The target is an ANTAR domain-containing protein from Actinomycetes.

Target sequence, possibly a single domain of the protein: MGTSSELNGVLSERHVIAIAVGMLMQRCKLRRIDATRRLTQVATVSKVSMFDAASLLIDTHPRPLRPEYN

Starting nanobody (VHH) binder, numbered sequentially along the chain: QLQLQESGPGLVKPSETLSLTCTVSGGSVSDRRYYWGWIRQPPGKGLEWIGHIYLLDRTSYNPSLENRVTISVDTSKNQFSLKLSSVTAADTAVYYCARGELDFDYGSSSTYRGQGTLVTVSS

This is the structural model for those sequences.
Amino acid sequence: MGTSSELNGVLSERHVIAIAVGMLMQRCKLRRIDATRRLTQVATVSKVSMFDAASLLIDTHPRPLRPEYN
Amino acid sequence: QLQLQESGPGLVKPSETLSLTCTVSGGSVSDRRYYWGWIRQPPGKGLEWIGHIYLLDRTSYNPSLENRVTISVDTSKNQFSLKLSSVTAADTAVYYCARGELDFDYGSSSTYRGQGTLVTVSS
């Protein structure tokens, strides 16, 4: 108990970040290193963690079938 | 259209808690595209970021203030709030609430700021 939860939490964050990087590669036509840099830049200027910036991207990515709010 | 209106006492005694509320109209505090925050400007000084709340319940605070700051959201009233405990004269400032948005296409962010409200800490 305890150590398993910490390890699963760490893996979950890395997976969320990797998903967000993949989304940026596709959306912005960026190489992986450039997409990682983009996510890092957004996290830095907005003063949120990489995990939280990744989570925001995933939660708010526009869908083709519905109008985007903003 | 979007309006952010700060409200709360303009005068707070030292050692007490400064408490402000930002009422959002023309938008929703529940909109996950945005983060909601507080900024202040002491007299004659630059803007100082206090903190923000995002993804409903995640917070990021200025390390110099984090021991004294709580930011929270009330979705039923479409409001978010600042509490800053144990205030001193150094906390006298104009306080602004703000809405921020991440721009992943350009690697930037943008903010929309309220008019601000002066809070004076005086004995």
């Amino acid at each position: 108990m305890g150590t398993s939860s910490e390890l699963n939490g760490v893996l979950s964050e890395r997976h969320v970040i990797a998903i967000a990087v993949g989304m940026l590669m596709q959306r912005c036509k960026l190489r992986r290193i450039d997409a990682t840099r983009r996510l890092t830049q957004v996290a830095t200027v907005s003063k949120v963690s990489m995990f939280d910036a990744a989570s925001l991207l995933i939660d708010t990515h526009p869908r083709p079938l519905r109008p985007e709010y903003n | 259209q979007l309006q952010l209106q700060e409200s709360g006492p303009g005068l707070v005694k030292p050692s007490e808690t400064l408490s402000l509320t930002c009422t959002v109209s023309g938008g929703s505090v529940s909109d996950r595209r945005y983060y909601w925050g507080w900024i202040r400007q002491p007299p004659g000084k630059g803007l100082e970021w206090i903190g923000h709340i995002y993804l409903l319940d995640r917070t990021s605070y200025n390390p110099s203030l984090e021991n004294r700051v709580t930011i929270s959201v009330d979705t039923s009233k479409n409001q978010f709030s600042l509490k800053l405990s144990s205030v001193t004269a150094a906390d006298t400032a104009v306080y602004y609430c703000a809405r921020g948005e991440l721009d992943f296409d350009y690697g930037s962010s943008s903010t929309y700021r309220g008019q601000g409200t002066l809070v004076t800490v005086s004995s």

All structures and changes in binding described here are computational predictions, not experimental observations.

The first variant carries R58→L in the binder's CDR2, where the arginine lightly touches target F51 and S55. Predicted binding is reduced, and the starting design remains the parent. The variant cannot be placed reliably on the target, so its contacts are unknown. Leucine is shorter than arginine and has no charge, which suggests that reach or polarity matters here.

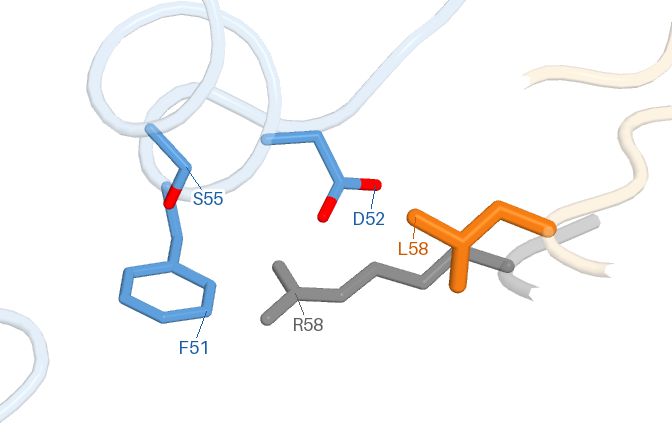
Binder R58→L beside target F51, D52 and S55, with the old side chain in gray, the new one in orange and target residues in blue. The close-ups each come from a single predicted structure, whose polar contacts are dashed; the description keeps to bonds found in a majority of the models.

In CDR3, G107→M replaces a glycine whose backbone forms a hydrogen bond with target Q41. This mutation reduces predicted binding and is not kept. No dependable structure of the complex emerges. The loop may lie too close to the target helix to admit a side chain, or it may need a backbone shape that glycine adopts most easily.

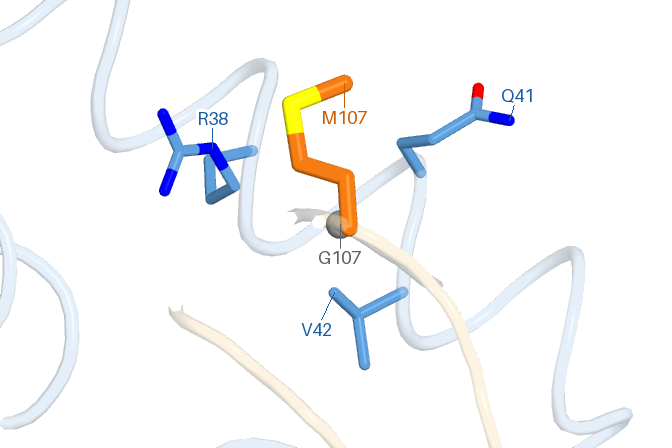
Binder G107→M with target R38, Q41 and V42.

The neighboring binder residue, S108, grazes target V42 and V45. With S108→D, predicted binding is essentially unchanged, and the parent keeps its serine. Aspartate makes the same faint contacts. The position appears to tolerate another small polar residue, while the nearby valines offer its negative charge no partner.

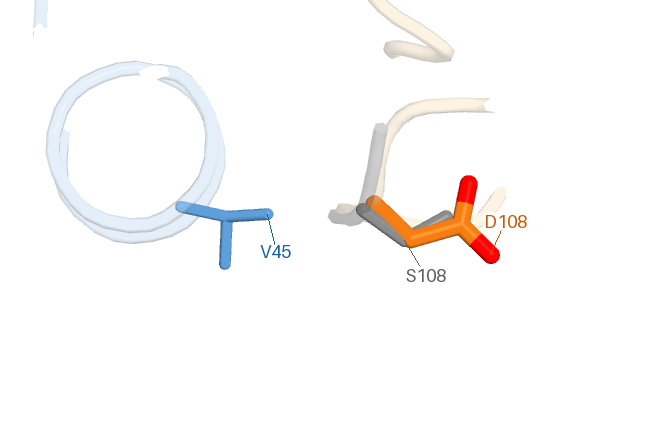
Binder S108→D next to target V45.

G107→Y puts an aromatic ring on the binder position whose backbone bonds to target Q41. Predicted binding is reduced, so glycine stays. As with methionine, the bound arrangement is uncertain. Two chemically different large side chains fare alike, which points to a limit on space or backbone geometry, although neither tests whether a small side chain would fit.

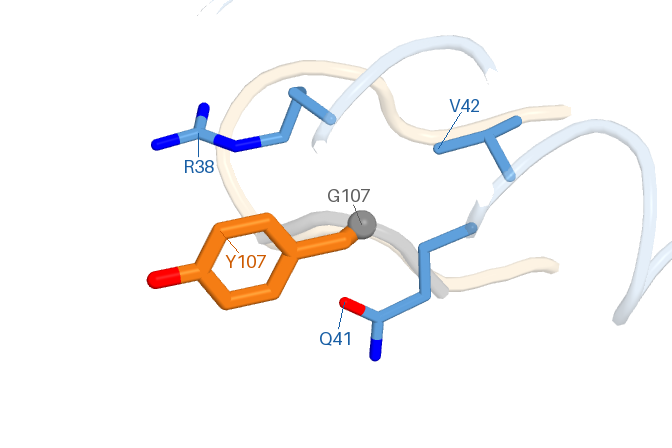
Binder G107→Y with target R38, Q41 and V42.

The mutation S108→V exchanges the binder serine at the edge of target V42 and V45 for a hydrophobic residue. The result is reduced predicted binding, and the parent is retained. Valine still only skims the two target valines. It probably gives up the benefit of a polar group without gaining useful packing, and its branching near the backbone may suit the loop poorly.

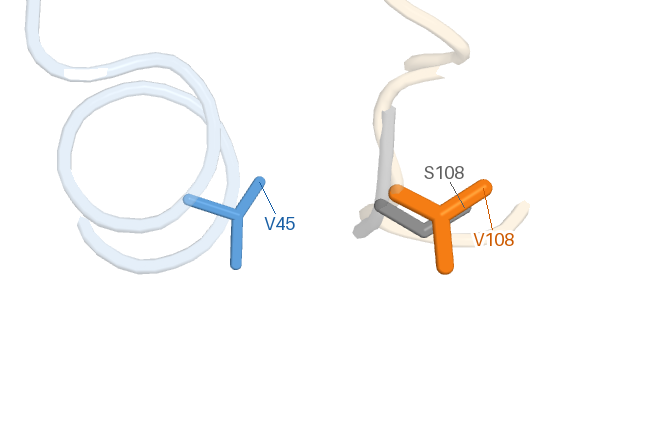
Binder S108→V next to target V45.

One step along CDR3, S109→Y enlarges a serine that makes only slight contact with target V45 and S46. Predicted binding is improved, and this variant becomes the parent. The tyrosine packs against both residues, plausibly because its ring spans a gap that serine leaves open. Other contacts shift too: binder Y35 gains a hydrogen bond to target S46 and packing against V48, and binder R32 settles against target D59, while binder F104 loses contact with target A53. The benefit may therefore come from both the ring itself and a better seating of the surrounding interface.

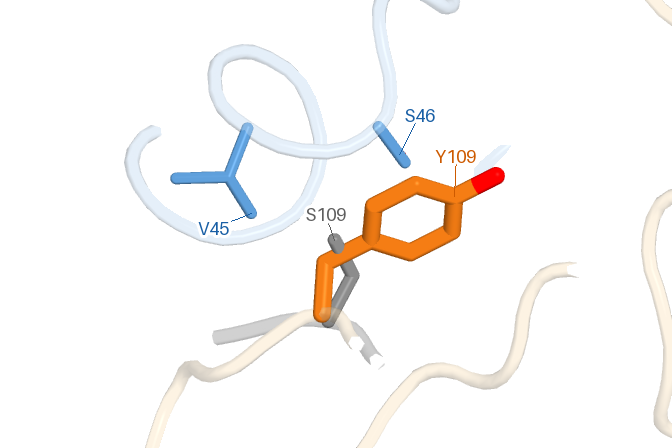
Binder S109→Y with target V45 and S46.

On the new parent, S108→G removes a binder side chain that now brushes only target V45. Predicted binding is sharply reduced, and the mutation is dropped. Glycine lies in loose contact with target V42, V45 and S46, but binder Y35 loses its hydrogen bond to S46 and its packing against target V48 and L56. New contacts form, from binder H52 to the backbone of target K47, binder L102 to target A53 and binder F104 to target L39, yet they evidently do not compensate. Serine may help hold the shape of CDR3, a role that a more flexible glycine would fill poorly.

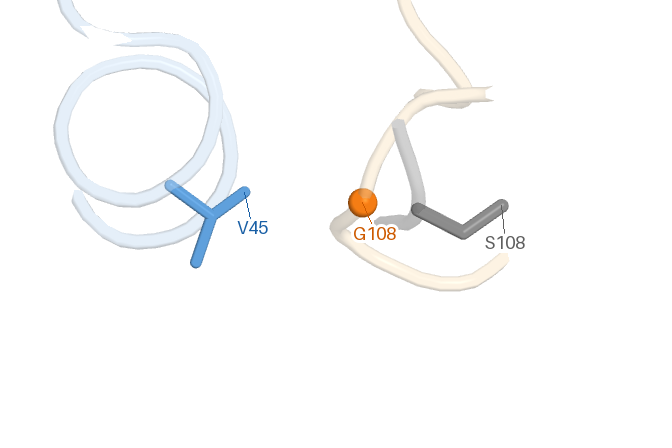
Binder S108→G next to target V45.

F104→H alters a CDR3 residue whose ring rests against target V42, L56, L57 and H61 and whose backbone forms a hydrogen bond with target R38. A large reduction in predicted binding follows, and phenylalanine is retained. The modelled complex is too uncertain for its contacts to be read. Histidine is also aromatic, but it is smaller and much more polar, and so is probably a poor match for this mostly hydrophobic patch.

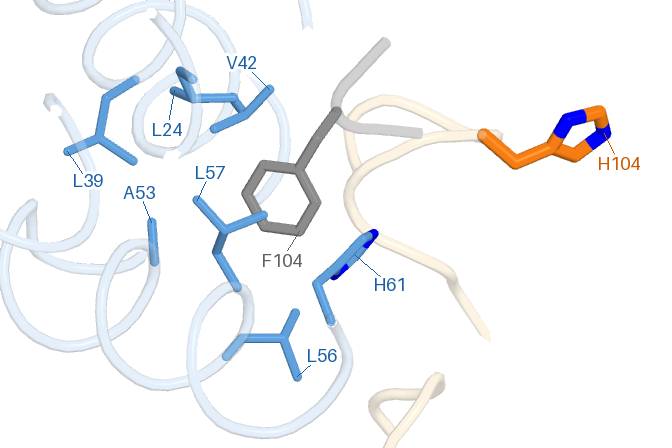
Binder F104→H, superimposed on the parent's pose, among target L24, L39, V42, A53, L56, L57 and H61.

Nearby in the same loop, L102→F replaces a leucine that sits against target V42, S46 and L56. Predicted binding is reduced, leaving the parent as it is. The phenylalanine contacts target Q41 and V42 and no longer packs against S46 or L56. Binder Y35 also loses its packing with target V48, as does binder Y109 with target S46. The larger, flat ring seems unable to occupy the leucine's space and disturbs its neighbors, so hydrophobicity alone is apparently not enough.

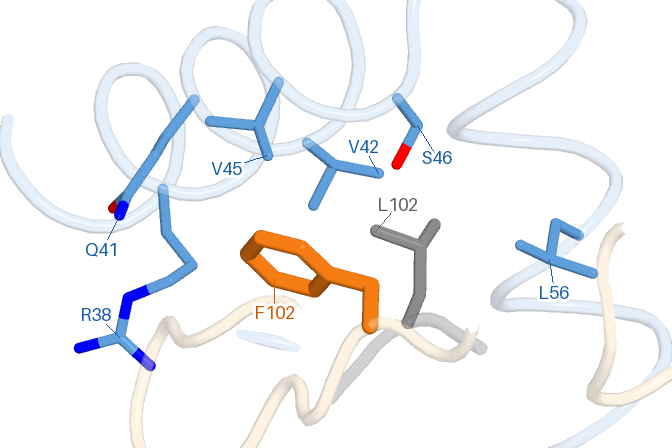
Binder L102→F with target R38, Q41, V42, V45, S46 and L56.

The variant F104→V substitutes a small aliphatic side chain for the binder ring that contacts target V42, L56, L57 and H61. Here predicted binding is greatly reduced, and the variant is set aside. Valine preserves the backbone hydrogen bond to target R38 and touches target L24, R27 and L57, but it lacks the contacts with V42, L56 and H61. Taken with the histidine result, this suggests that the site needs a side chain that is both large and nonpolar.

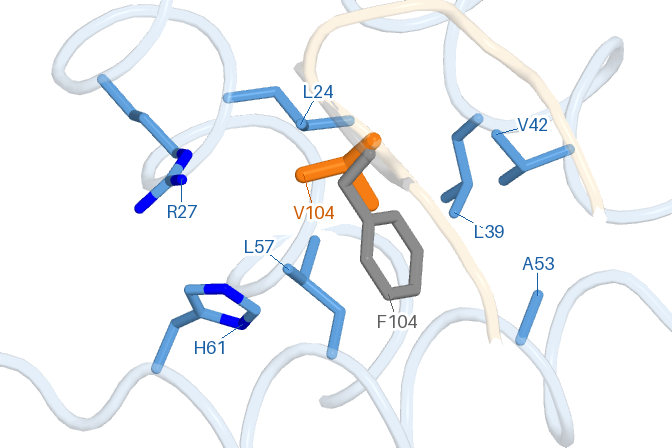
Binder F104→V among target L24, R27, L39, V42, A53, L57 and H61.

Y106→R changes a CDR3 tyrosine in marginal contact with target R38 and Q41. The mutation improves predicted binding and joins S109→Y in the parent. Arginine touches the same residues just as lightly, so the contacts do not explain the gain. A flexible, charged side chain may simply be better suited to this part of the loop.

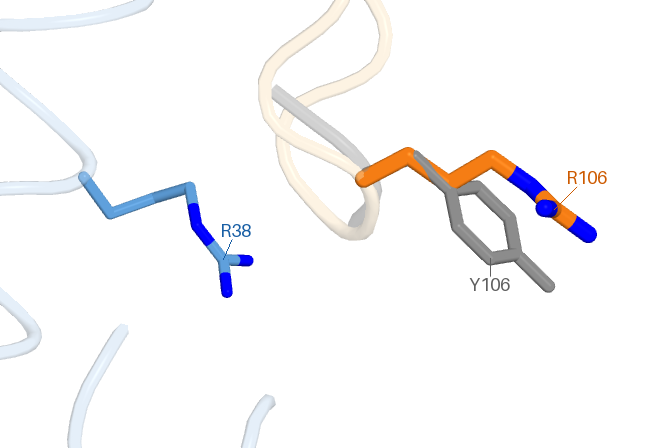
Binder Y106→R beside target R38.

S108→G is now made in the parent containing R106, where the binder serine lightly contacts target V42 and V45. Predicted binding is reduced, though less severely than before, and serine stays. Glycine again skims target V42, V45 and S46. Binder L102 gains contact with target A53, and binder F104 with target L39 and A53, while binder Y35 loses its hydrogen bond to target S46 and its packing against S46 and V48. The repeated disturbance of Y35 supports the idea that position 108 acts indirectly, through the way the binder sits on the target.

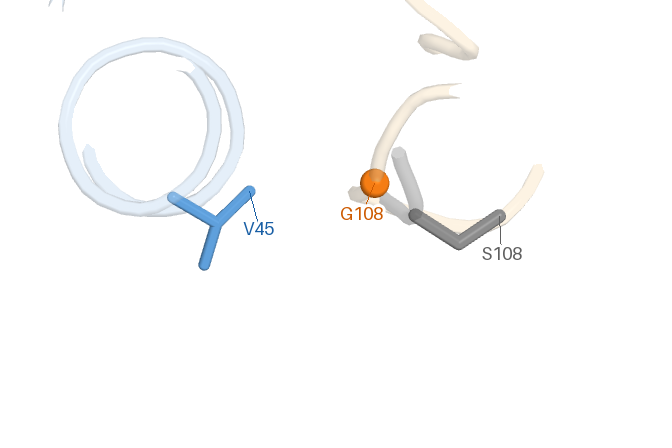
Binder S108→G in the R106 background, next to target V45.

The CDR3 mutation D105→W replaces an aspartate that forms a salt bridge with target R27 and a backbone hydrogen bond with target R38. Predicted binding is strongly reduced, so the aspartate is kept. Tryptophan retains the backbone bond and spreads over target L24, R27, C28, L57 and H61, while binder F104 loses contact with target H61 and gains it with A53. The likeliest cost is the missing salt bridge, perhaps compounded by crowding of F104. A broader contact surface need not make up for a well-placed pair of charges.

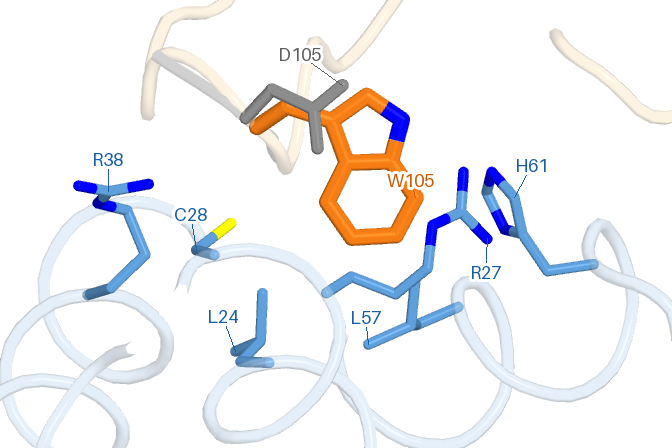
Binder D105→W with target L24, R27, C28, R38, L57 and H61.

F104→D introduces a carboxylate in place of the binder ring lying against target V42, L56, L57 and H61. Predicted binding is reduced by a wide margin, and the parent stands. No trustworthy placement of the binder is obtained. Aspartate is too short to reproduce the ring's packing, and burying its charge among nonpolar residues would be costly, an interpretation consistent with the histidine and valine variants.

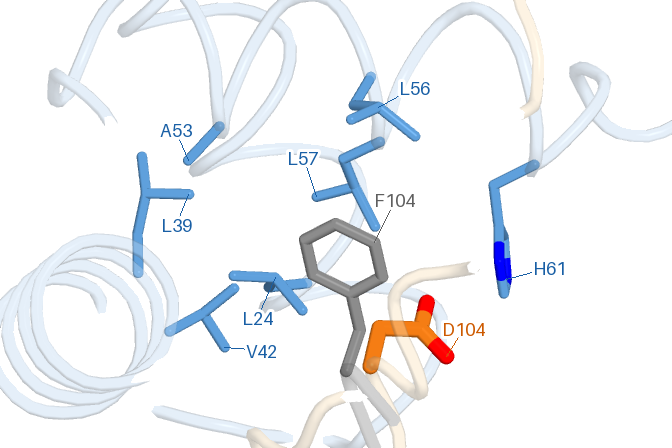
Binder F104→D among target L24, L39, V42, A53, L56, L57 and H61.

D103→E adds one methylene group to a CDR3 side chain that has only glancing contact with target V42. With this change, predicted binding is reduced, and it is not carried forward. Glutamate touches V42 just as faintly, but binder Y35 loses its hydrogen bond to target S46. Binder F104 shifts from target L56 and H61 toward L39 and A53, and binder L102 also picks up A53. Since the charge is the same, the shorter aspartate probably helps set the geometry of the loop.

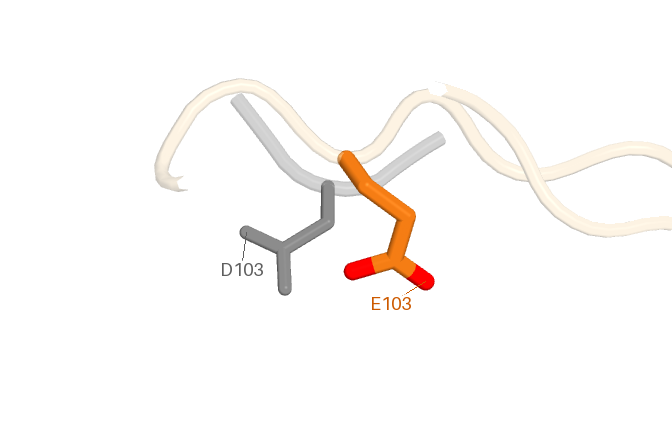
Binder D103→E, with no target residue near enough to be drawn.

In CDR2, L56→G removes the side chain of the binder's own L56, which has no consistent contact with the target. Predicted binding is improved, and the mutation is kept. Glycine has no consistent contact either, so direct interactions do not account for the result. One possibility is that it eases the CDR2 turn and helps binder neighbors such as Y54, L55 and R58 approach the target.

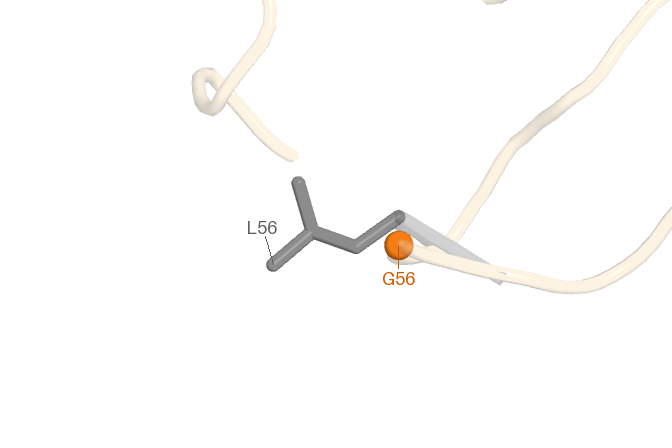
Binder L56→G, with no target residue near enough to be drawn.

The best design of the series combines L56→G, Y106→R and S109→Y. Its predicted binding is greatly improved over that of the starting design, and its interface is modelled with confidence.

Final sequence: QLQLQESGPGLVKPSETLSLTCTVSGGSVSDRRYYWGWIRQPPGKGLEWIGHIYLGDRTSYNPSLENRVTISVDTSKNQFSLKLSSVTAADTAVYYCARGELDFDRGSYSTYRGQGTLVTVSS

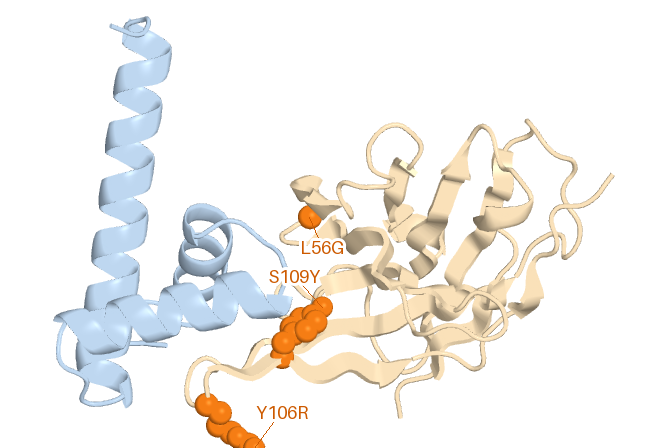
The whole final complex, with the target in pale blue, the binder in pale orange and the side chains that differ from the start as orange spheres.

For this target, the predictions favor a CDR3 with a closely fitted hydrophobic center. Binder F104 supplies a large nonpolar ring for target L24, V42, L56, L57 and H61, binder L102 fits against target V42, S46 and L56, and a tyrosine at binder position 109 covers target V45 and S46. Polar contacts border this center: the acidic binder D105 pairs with target R27, the backbones of F104 and D105 bond to target R38, and the backbone of binder G107 bonds to target Q41.

The other loops complete the modelled interface. Binder Y35 bonds to target S46 and packs against V48 and L56, and several variants with reduced predicted binding lose some of these contacts. The long, basic binder R58 lies against target F51, forms a salt bridge with D52 and bonds to S55. Binder R32 pairs with target D59, and binder Y54 and L55 add packing, although these three positions and Y35 are not tested by mutation.

Among binder positions with little direct contact, the predictions favor glycine at 56, aspartate at 103, arginine at 106 and a small polar residue, serine or aspartate, at 108. They argue against smaller or polar residues at 104, phenylalanine at 102, bulky side chains at 107, glycine or valine at 108, lengthening the acid at 103, and trading the charges at 58 and 105 for hydrophobic side chains.